Antibody Fv design against a bacterial HMA domain-containing protein

The target is a bacterial HMA domain-containing protein: MKKMLYSIAYFVSVLVVMSCGKEVKTEKAIVKIPTSICGECANTIKTAVMKLDGIKNVDVNTDTKLAMIEFIPASVKVSEIEDAIVMSGYGANDKAANKEAFEKLPDCCRKEEK

The starting Fv, numbered sequentially along each chain (H: for heavy, L: for light, no prefix for the target): VH: QVQLQESGPGLVAPSQSLSITCTVSGFSNNNYLMNWVRQPPGKGLEWLGMIYPDGDIYYNSALKSRLSISKDNSKSQVFLKMNSLHTDDTARYYCARERSQDSSYWGQGTTLTVSS VL: DIVLTQSPASLSASVGETVTITCRASGNLYDVVAWYQQKQGKSPQLLVYYTDRLADGVPSRFSGSGSGTQYSLKINSLQPEDFGSYYCQHVGASQYTFGGGTKLEIK

Modelled complex:
Amino acid sequence: MKKMLYSIAYFVSVLVVMSCGKEVKTEKAIVKIPTSICGECANTIKTAVMKLDGIKNVDVNTDTKLAMIEFIPASVKVSEIEDAIVMSGYGANDKAANKEAFEKLPDCCRKEEK
Amino acid sequence: QVQLQESGPGLVAPSQSLSITCTVSGFSNNNYLMNWVRQPPGKGLEWLGMIYPDGDIYYNSALKSRLSISKDNSKSQVFLKMNSLHTDDTARYYCARERSQDSSYWGQGTTLTVSS
Amino acid sequence: DIVLTQSPASLSASVGETVTITCRASGNLYDVVAWYQQKQGKSPQLLVYYTDRLADGVPSRFSGSGSGTQYSLKINSLQPEDFGSYYCQHVGASQYTFGGGTKLEIK
Repeated sequence: MKKMLYSIAYFVSVLVVMSCGKEVKTEKAIVKIPTSICGECANTIKTAVMKLDGIKNVDVNTDTKLAMIEFIPASVKVSEIEDAIVMSGYGANDKAANKEAFEKLPDCCRKEEK
Repeated sequence: QVQLQESGPGLVAPSQSLSITCTVSGFSNNNYLMNWVRQPPGKGLEWLGMIYPDGDIYYNSALKSRLSISKDNSKSQVFLKMNSLHTDDTARYYCARERSQDSSYWGQGTTLTVSS
Repeated sequence: DIVLTQSPASLSASVGETVTITCRASGNLYDVVAWYQQKQGKSPQLLVYYTDRLADGVPSRFSGSGSGTQYSLKINSLQPEDFGSYYCQHVGASQYTFGGGTKLEIK
């Protein structure tokens, strides 16, 4: 009884360690978001992208207006990341923002700068 | 099969204006992010400006007062205009689109000579 | 505006040599750096994007590296077709920037 219980507990611990020890391949993508000009824009974009499975990190730089996304390519594609940004009201690379979502953005995120 | 083709006047006098057209074919969507780049003879590449699918435009800050970019999606065309030409504006002018991962698309360029 | 300072401006090398071209930025590029090759009379062609990713069909003797404000293109075992001009580029959301170029000539 005790010997089998220790064996089961050891087996479970080994499986958990093996799962946690697996190396997961990540990639980085750069997405152009020219209207990401204030901190509130950056937070909205980060929140939208972080909802996707397989996102490891999102860094939105409002000075360069670029988002750097670290992600697991087996779980999510760059096109899905772009779509999440578009649906939050921002243009992303070649994709235009969703019009309805854009209209709901704060004023600083709806201004054009040239 | 993707093609970008620039067309322009070739030779223009100083103080006049330039208009160059970029015609795009071979894409399934005619609404692209497009860039203009020039290269004076024997010199490096100089970025001029870009136009986004939504119509937002950004220019090289040193040239902004003389540049105008526009597009006509129904004709798959992007336009570059430059006012107050100098002989220093003599260059080959390119339109280009960069893909995100594996290639960029450049036209062959069109040569502008600014001379009396 | 970001300024890219590319060096050397010109370089002479023999077939089989290894060369390195450098690109220094006035501010952090966040690894968004491309390298282009331009042969005389031709349009520029992409070699490397995102610092170290090779474009399709580019030989593995080309490699990119760097971070922050300093980036490099390395060409191992030069071939006759590698001679030409090389440009680093930063691609921003509202600005592209090119380095001044490096002319690679046969010795």

All structures and outcomes here are computed rather than measured, with each effect drawn from a comparison of predicted interfaces.

Trial 1. Relative to the starting design, H:Y52R makes the predicted interaction with the target weaker. The tyrosine, in CDR-H2, rests against target P34, and with arginine there the complex cannot be modelled reliably. Aromatic rings pack well against proline, so a flexible, charged side chain is probably a poor substitute. The starting sequence remains the working design.

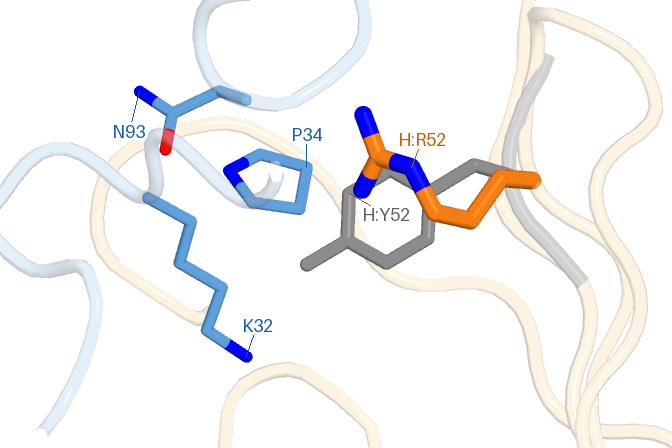
H:Y52R beside target K32, P34 and N93, with the old side chain gray, the new one orange and the target's residues blue. Each close-up shows one of several predicted models, with close polar atoms joined by dashes; only those that persist from model to model count as bonds in the text.

Trial 2. With L:G92V in place, predicted binding is weaker than for the working design. This CDR-L3 glycine only grazes target K32 and L66, and the variant has no dependable placement on the target. Valine may crowd the site or disfavor a loop shape that glycine allows. The glycine stays.

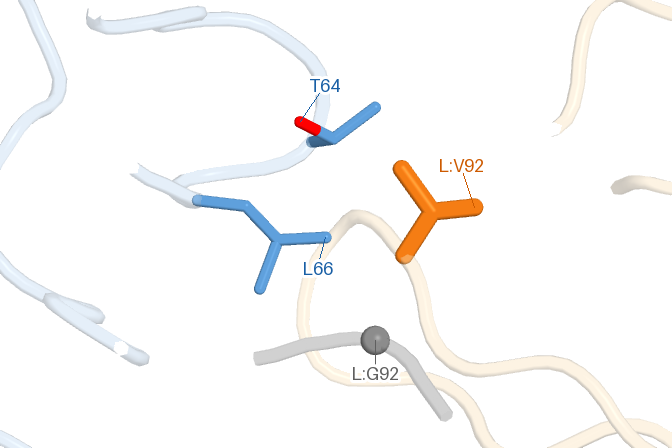
L:G92V laid onto the earlier design's pose, with target T64 and L66.

Trial 3. The binder bearing L:S94T is predicted to stick to the target better than the working design. The CDR-L3 serine has no consistent partner, whereas threonine brushes target P34 and K65. Two hydrogen bonds to the target backbone also appear, from H:Q101 to I30 and from L:R53 to K28. Threonine keeps the hydroxyl and adds a methyl group, which may settle the loop and adjust how the whole Fv sits. L:S94T enters the working design.

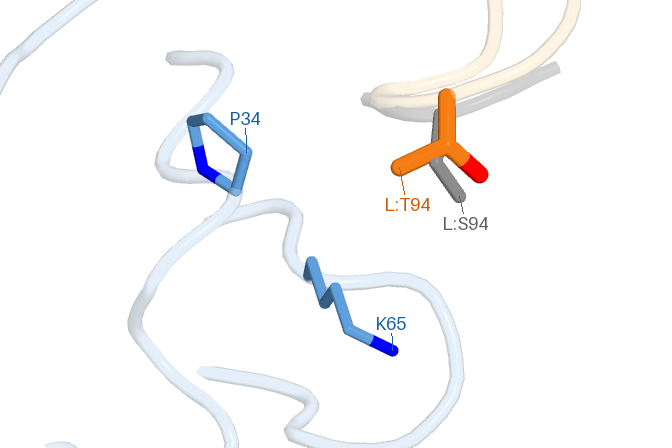
L:S94T with target P34 and K65.

Trial 4. Relative to the working design, L:A93V makes the modelled interaction much weaker. The CDR-L3 alanine lies against target K32 and K65, and the valine variant yields no trustworthy arrangement. A likely reading is that the space beside these lysines fits a methyl group but not a branched side chain. The edit is dropped.

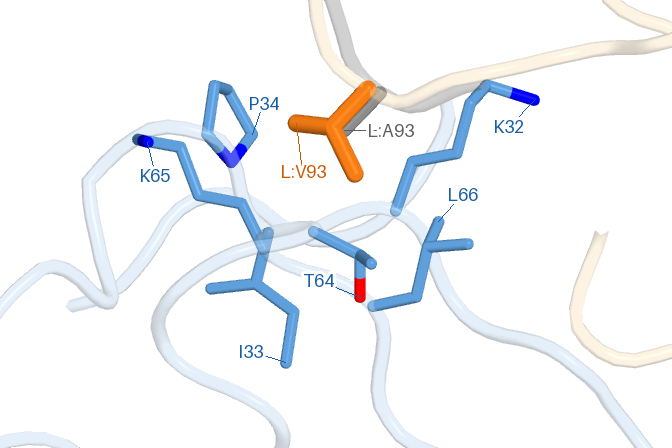
L:A93V laid onto the earlier design's pose, with target residues including K32, P34 and K65.

Trial 5. With H:I57T in place, computed binding is about the same as for the working design. Neither side chain at this CDR-H2 position holds a steady contact, which fits the indifference to polarity. Elsewhere, L:Y30 leaves target T64 to lie against N61 and hydrogen-bond to D59, L:I2 meets T64, and L:R53 loses its bond to the K28 backbone. These shifts may roughly cancel, and the edit is not carried forward.

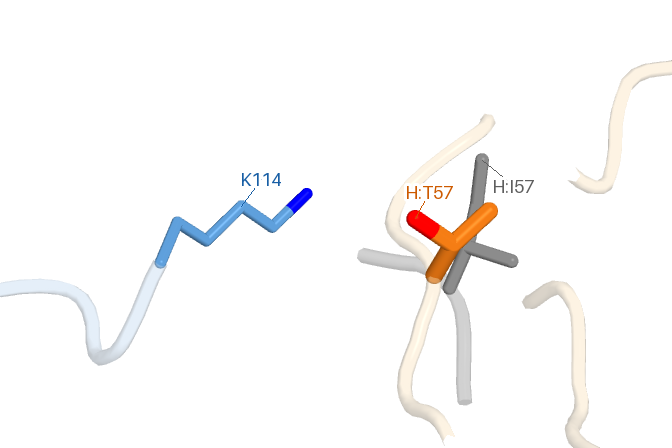
H:I57T with target K114.

Trial 6. The binder bearing H:Y52L is predicted to stick far worse than the working design. The ring that lies on target P34 is removed, and no reliable complex emerges. Leucine is hydrophobic and uncharged, so arginine's charge cannot be the only difficulty at this position. Something more particular to tyrosine seems to matter, and it stays.

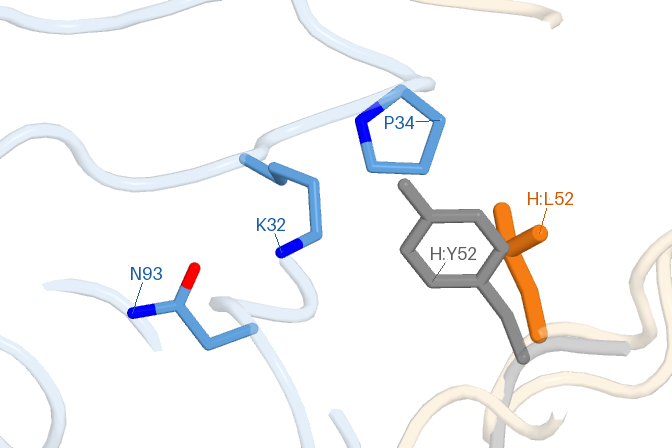
H:Y52L laid onto the earlier design's pose, with target K32, P34 and N93.

Trial 7. Relative to the working design, H:Y58L/H:S100N makes the predicted interaction much weaker. Beforehand, H:Y58 in CDR-H2 supplies a second ring against target P34, and H:S100 in CDR-H3 hydrogen-bonds to target E82. The variant cannot be placed with confidence. Leucine lacks the flat face and asparagine changes the reach of the hydrogen-bond donor, so either edit, or both, could be responsible. Neither is kept.

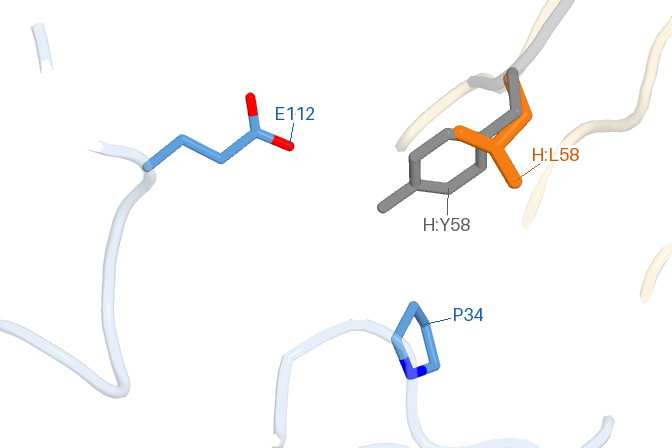
H:Y58L laid onto the earlier design's pose, with target P34 and E112.

Trial 8. With L:R53K in place, predicted binding is stronger than for the working design. The CDR-L2 arginine hydrogen-bonds to the backbone of target K28, while lysine, also positive but slimmer, has no steady partner. The contacts do not explain the gain. L:R53K joins L:S94T in the working design.

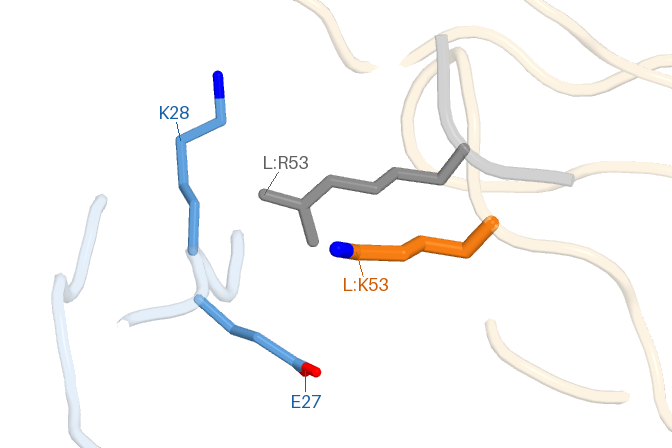
L:R53K with target E27 and K28.

Trial 9. The binder bearing H:Y52F is expected to stick far worse than the working design. Phenylalanine retains the ring that meets target P34, yet the variant finds no dependable binding mode. Since only the hydroxyl is missing, and arginine and leucine also lose, the position appears to need the complete phenol. No hydrogen bond from that hydroxyl to the target is seen, so its role remains unexplained. Tyrosine is retained.

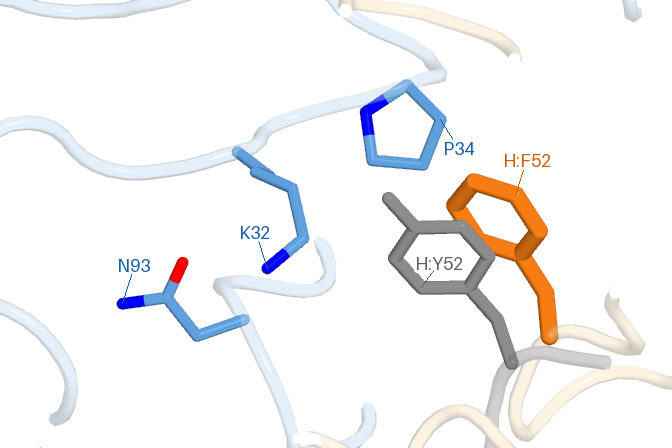
H:Y52F laid onto the earlier design's pose, with target K32, P34 and N93.

Trial 10. Relative to the working design, H:N29R/L:Y50Q makes the modelled interaction much stronger. The CDR-H1 position has no steady target contact as either asparagine or arginine. In CDR-L2, L:Y50 lies against target A29 and I30 and hydrogen-bonds to the I30 backbone; glutamine keeps both I30 contacts and gives up A29. Meanwhile, the H:S100 backbone gains a hydrogen bond to target D94, and L:K53 gains one to the K28 backbone. The narrower glutamine may let the loops seat more closely, but neither edit is tested alone, so the credit cannot be divided. Both are carried forward.

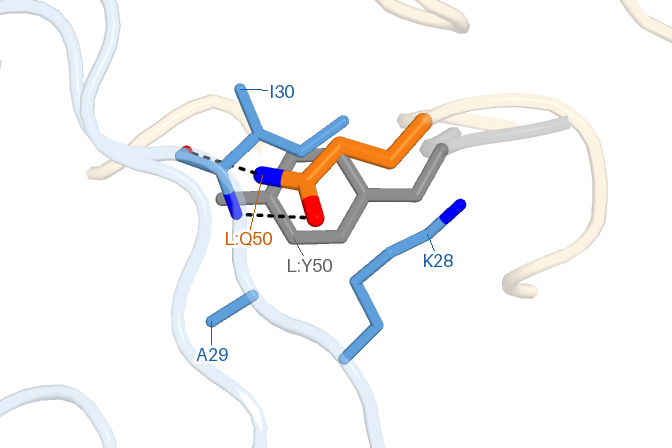
L:Y50Q with target K28, A29 and I30.

Trial 11. With H:E98P in place, computed binding is much weaker than for the working design. This CDR-H3 glutamate forms a salt bridge with target K32, and the proline variant gives no reliable complex. Proline both removes the charge and constrains the backbone, and either could account for the loss. The edit is discarded.

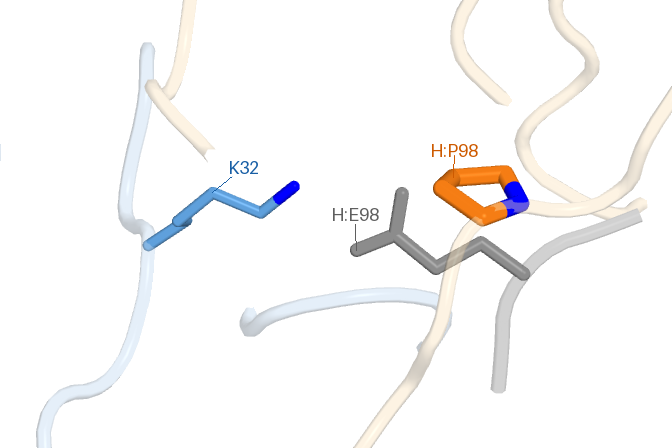
H:E98P laid onto the earlier design's pose, with target K32.

Trial 12. The binder bearing H:E98S/H:R99V is predicted to stick far worse than the working design. These CDR-H3 edits remove the acid paired with target K32 and an arginine that only skims target D94, leaving the binding mode uncertain. Serine lacks proline's constraint, so the missing charge is a plausible common cause here and in trial 11, although the valine may contribute. Both edits are dropped.

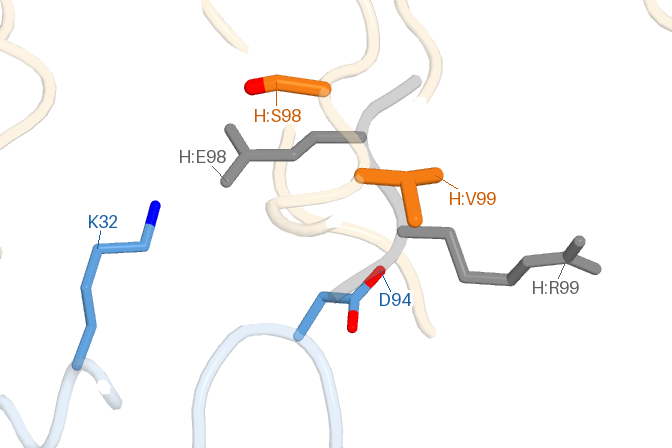
H:E98S/H:R99V with target K32 and D94.

Trial 13. Relative to the current working design, H:Y52L makes the predicted interaction much weaker. As in trial 6, tyrosine rests on target P34 and the leucine variant cannot be placed reliably. The gains made elsewhere since then do not appear to relieve the dependence on this residue, which stays.

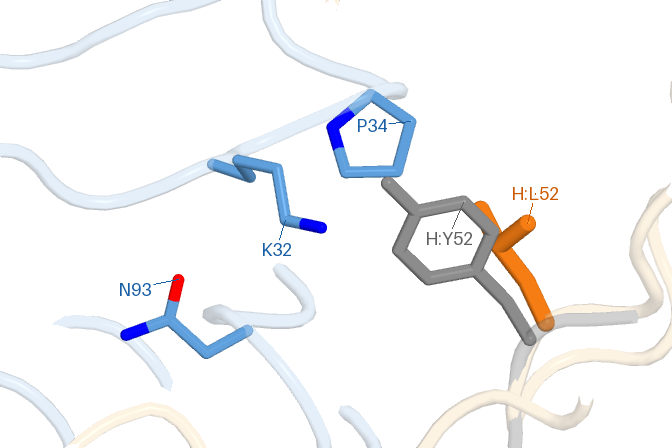
H:Y52L overlaid on the earlier design's pose, beside target K32, P34 and N93.

Trial 14. With H:D56E/L:D31V in place, modelled binding is about the same as for the working design. In CDR-H2, the longer glutamate turns a glancing contact with target T35 into packing. In CDR-L1, valine trades aspartate's salt bridge with target K28 for nonpolar contact with I30. The effects may offset one another, or each may be small. The working design is unchanged.

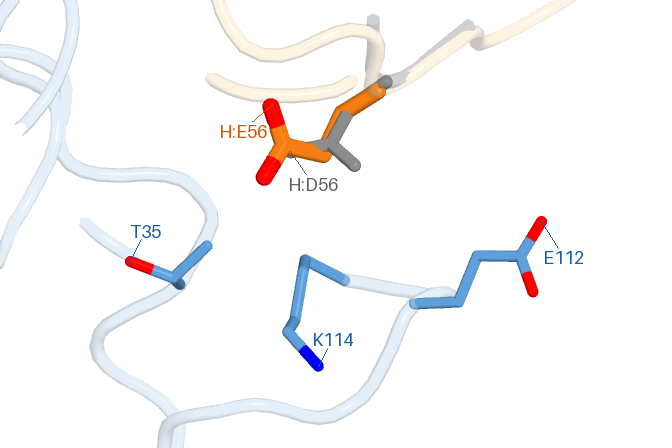
H:D56E with target T35, E112 and K114.

Trial 15. The binder bearing H:R99H is expected to stick about as well as the working design. Histidine at this CDR-H3 position hydrogen-bonds to target D94, which arginine hardly reaches. The new bond may merely compensate for losing a positive charge near an acid. The edit is not adopted.

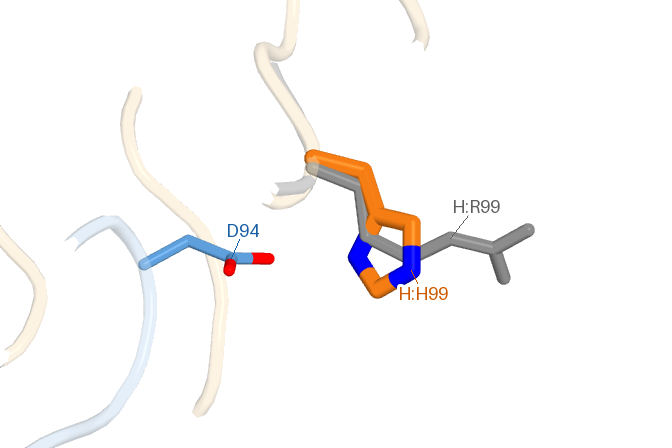
H:R99H with target D94.

The best design overall carries H:N29R/L:Y50Q/L:R53K/L:S94T. It is predicted to bind far better than the start, and its interface is modelled with confidence.

Its sequence is: VH: QVQLQESGPGLVAPSQSLSITCTVSGFSRNNYLMNWVRQPPGKGLEWLGMIYPDGDIYYNSALKSRLSISKDNSKSQVFLKMNSLHTDDTARYYCARERSQDSSYWGQGTTLTVSS VL: DIVLTQSPASLSASVGETVTITCRASGNLYDVVAWYQQKQGKSPQLLVYQTDKLADGVPSRFSGSGSGTQYSLKINSLQPEDFGSYYCQHVGATQYTFGGGTKLEIK

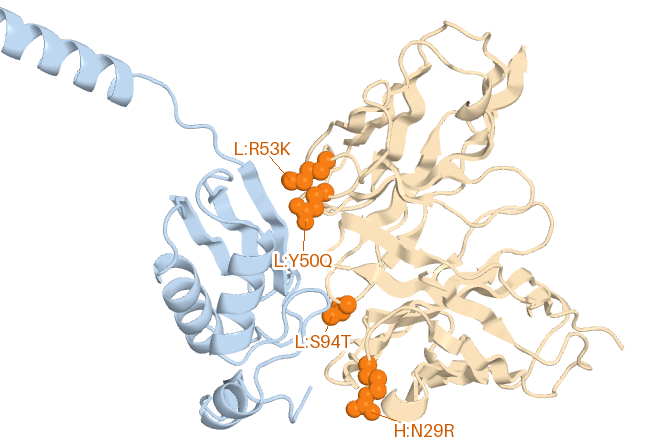
The whole final complex, with the target pale blue, the binder pale orange and the side chains that differ from the start as orange spheres.

On the heavy chain, the predictions favor two tyrosines against target P34. H:Y52 has the clearest support, since arginine, leucine and even phenylalanine all lose, while H:Y58 is tested only in a pair. They also favor complementary charges in CDR-H3, with acidic H:E98 facing target K32 and basic H:R97, never edited here, facing D94. Polar neighbors extend this network: H:S100 bonds to target E82 and D94, and H:Q101 to N93 and the I30 backbone.

On the light chain, the predictions favor small residues at L:G92 and L:A93, near target K32, followed by threonine at L:T94. Along the target strand from K28 to I30, they favor backbone hydrogen bonds from L:K53 and L:Q50, the latter tested only alongside H:N29R. The changes to avoid, by these predictions, are replacing H:Y52, removing the acid at H:E98, and putting a branched side chain such as valine in place of L:G92 or L:A93.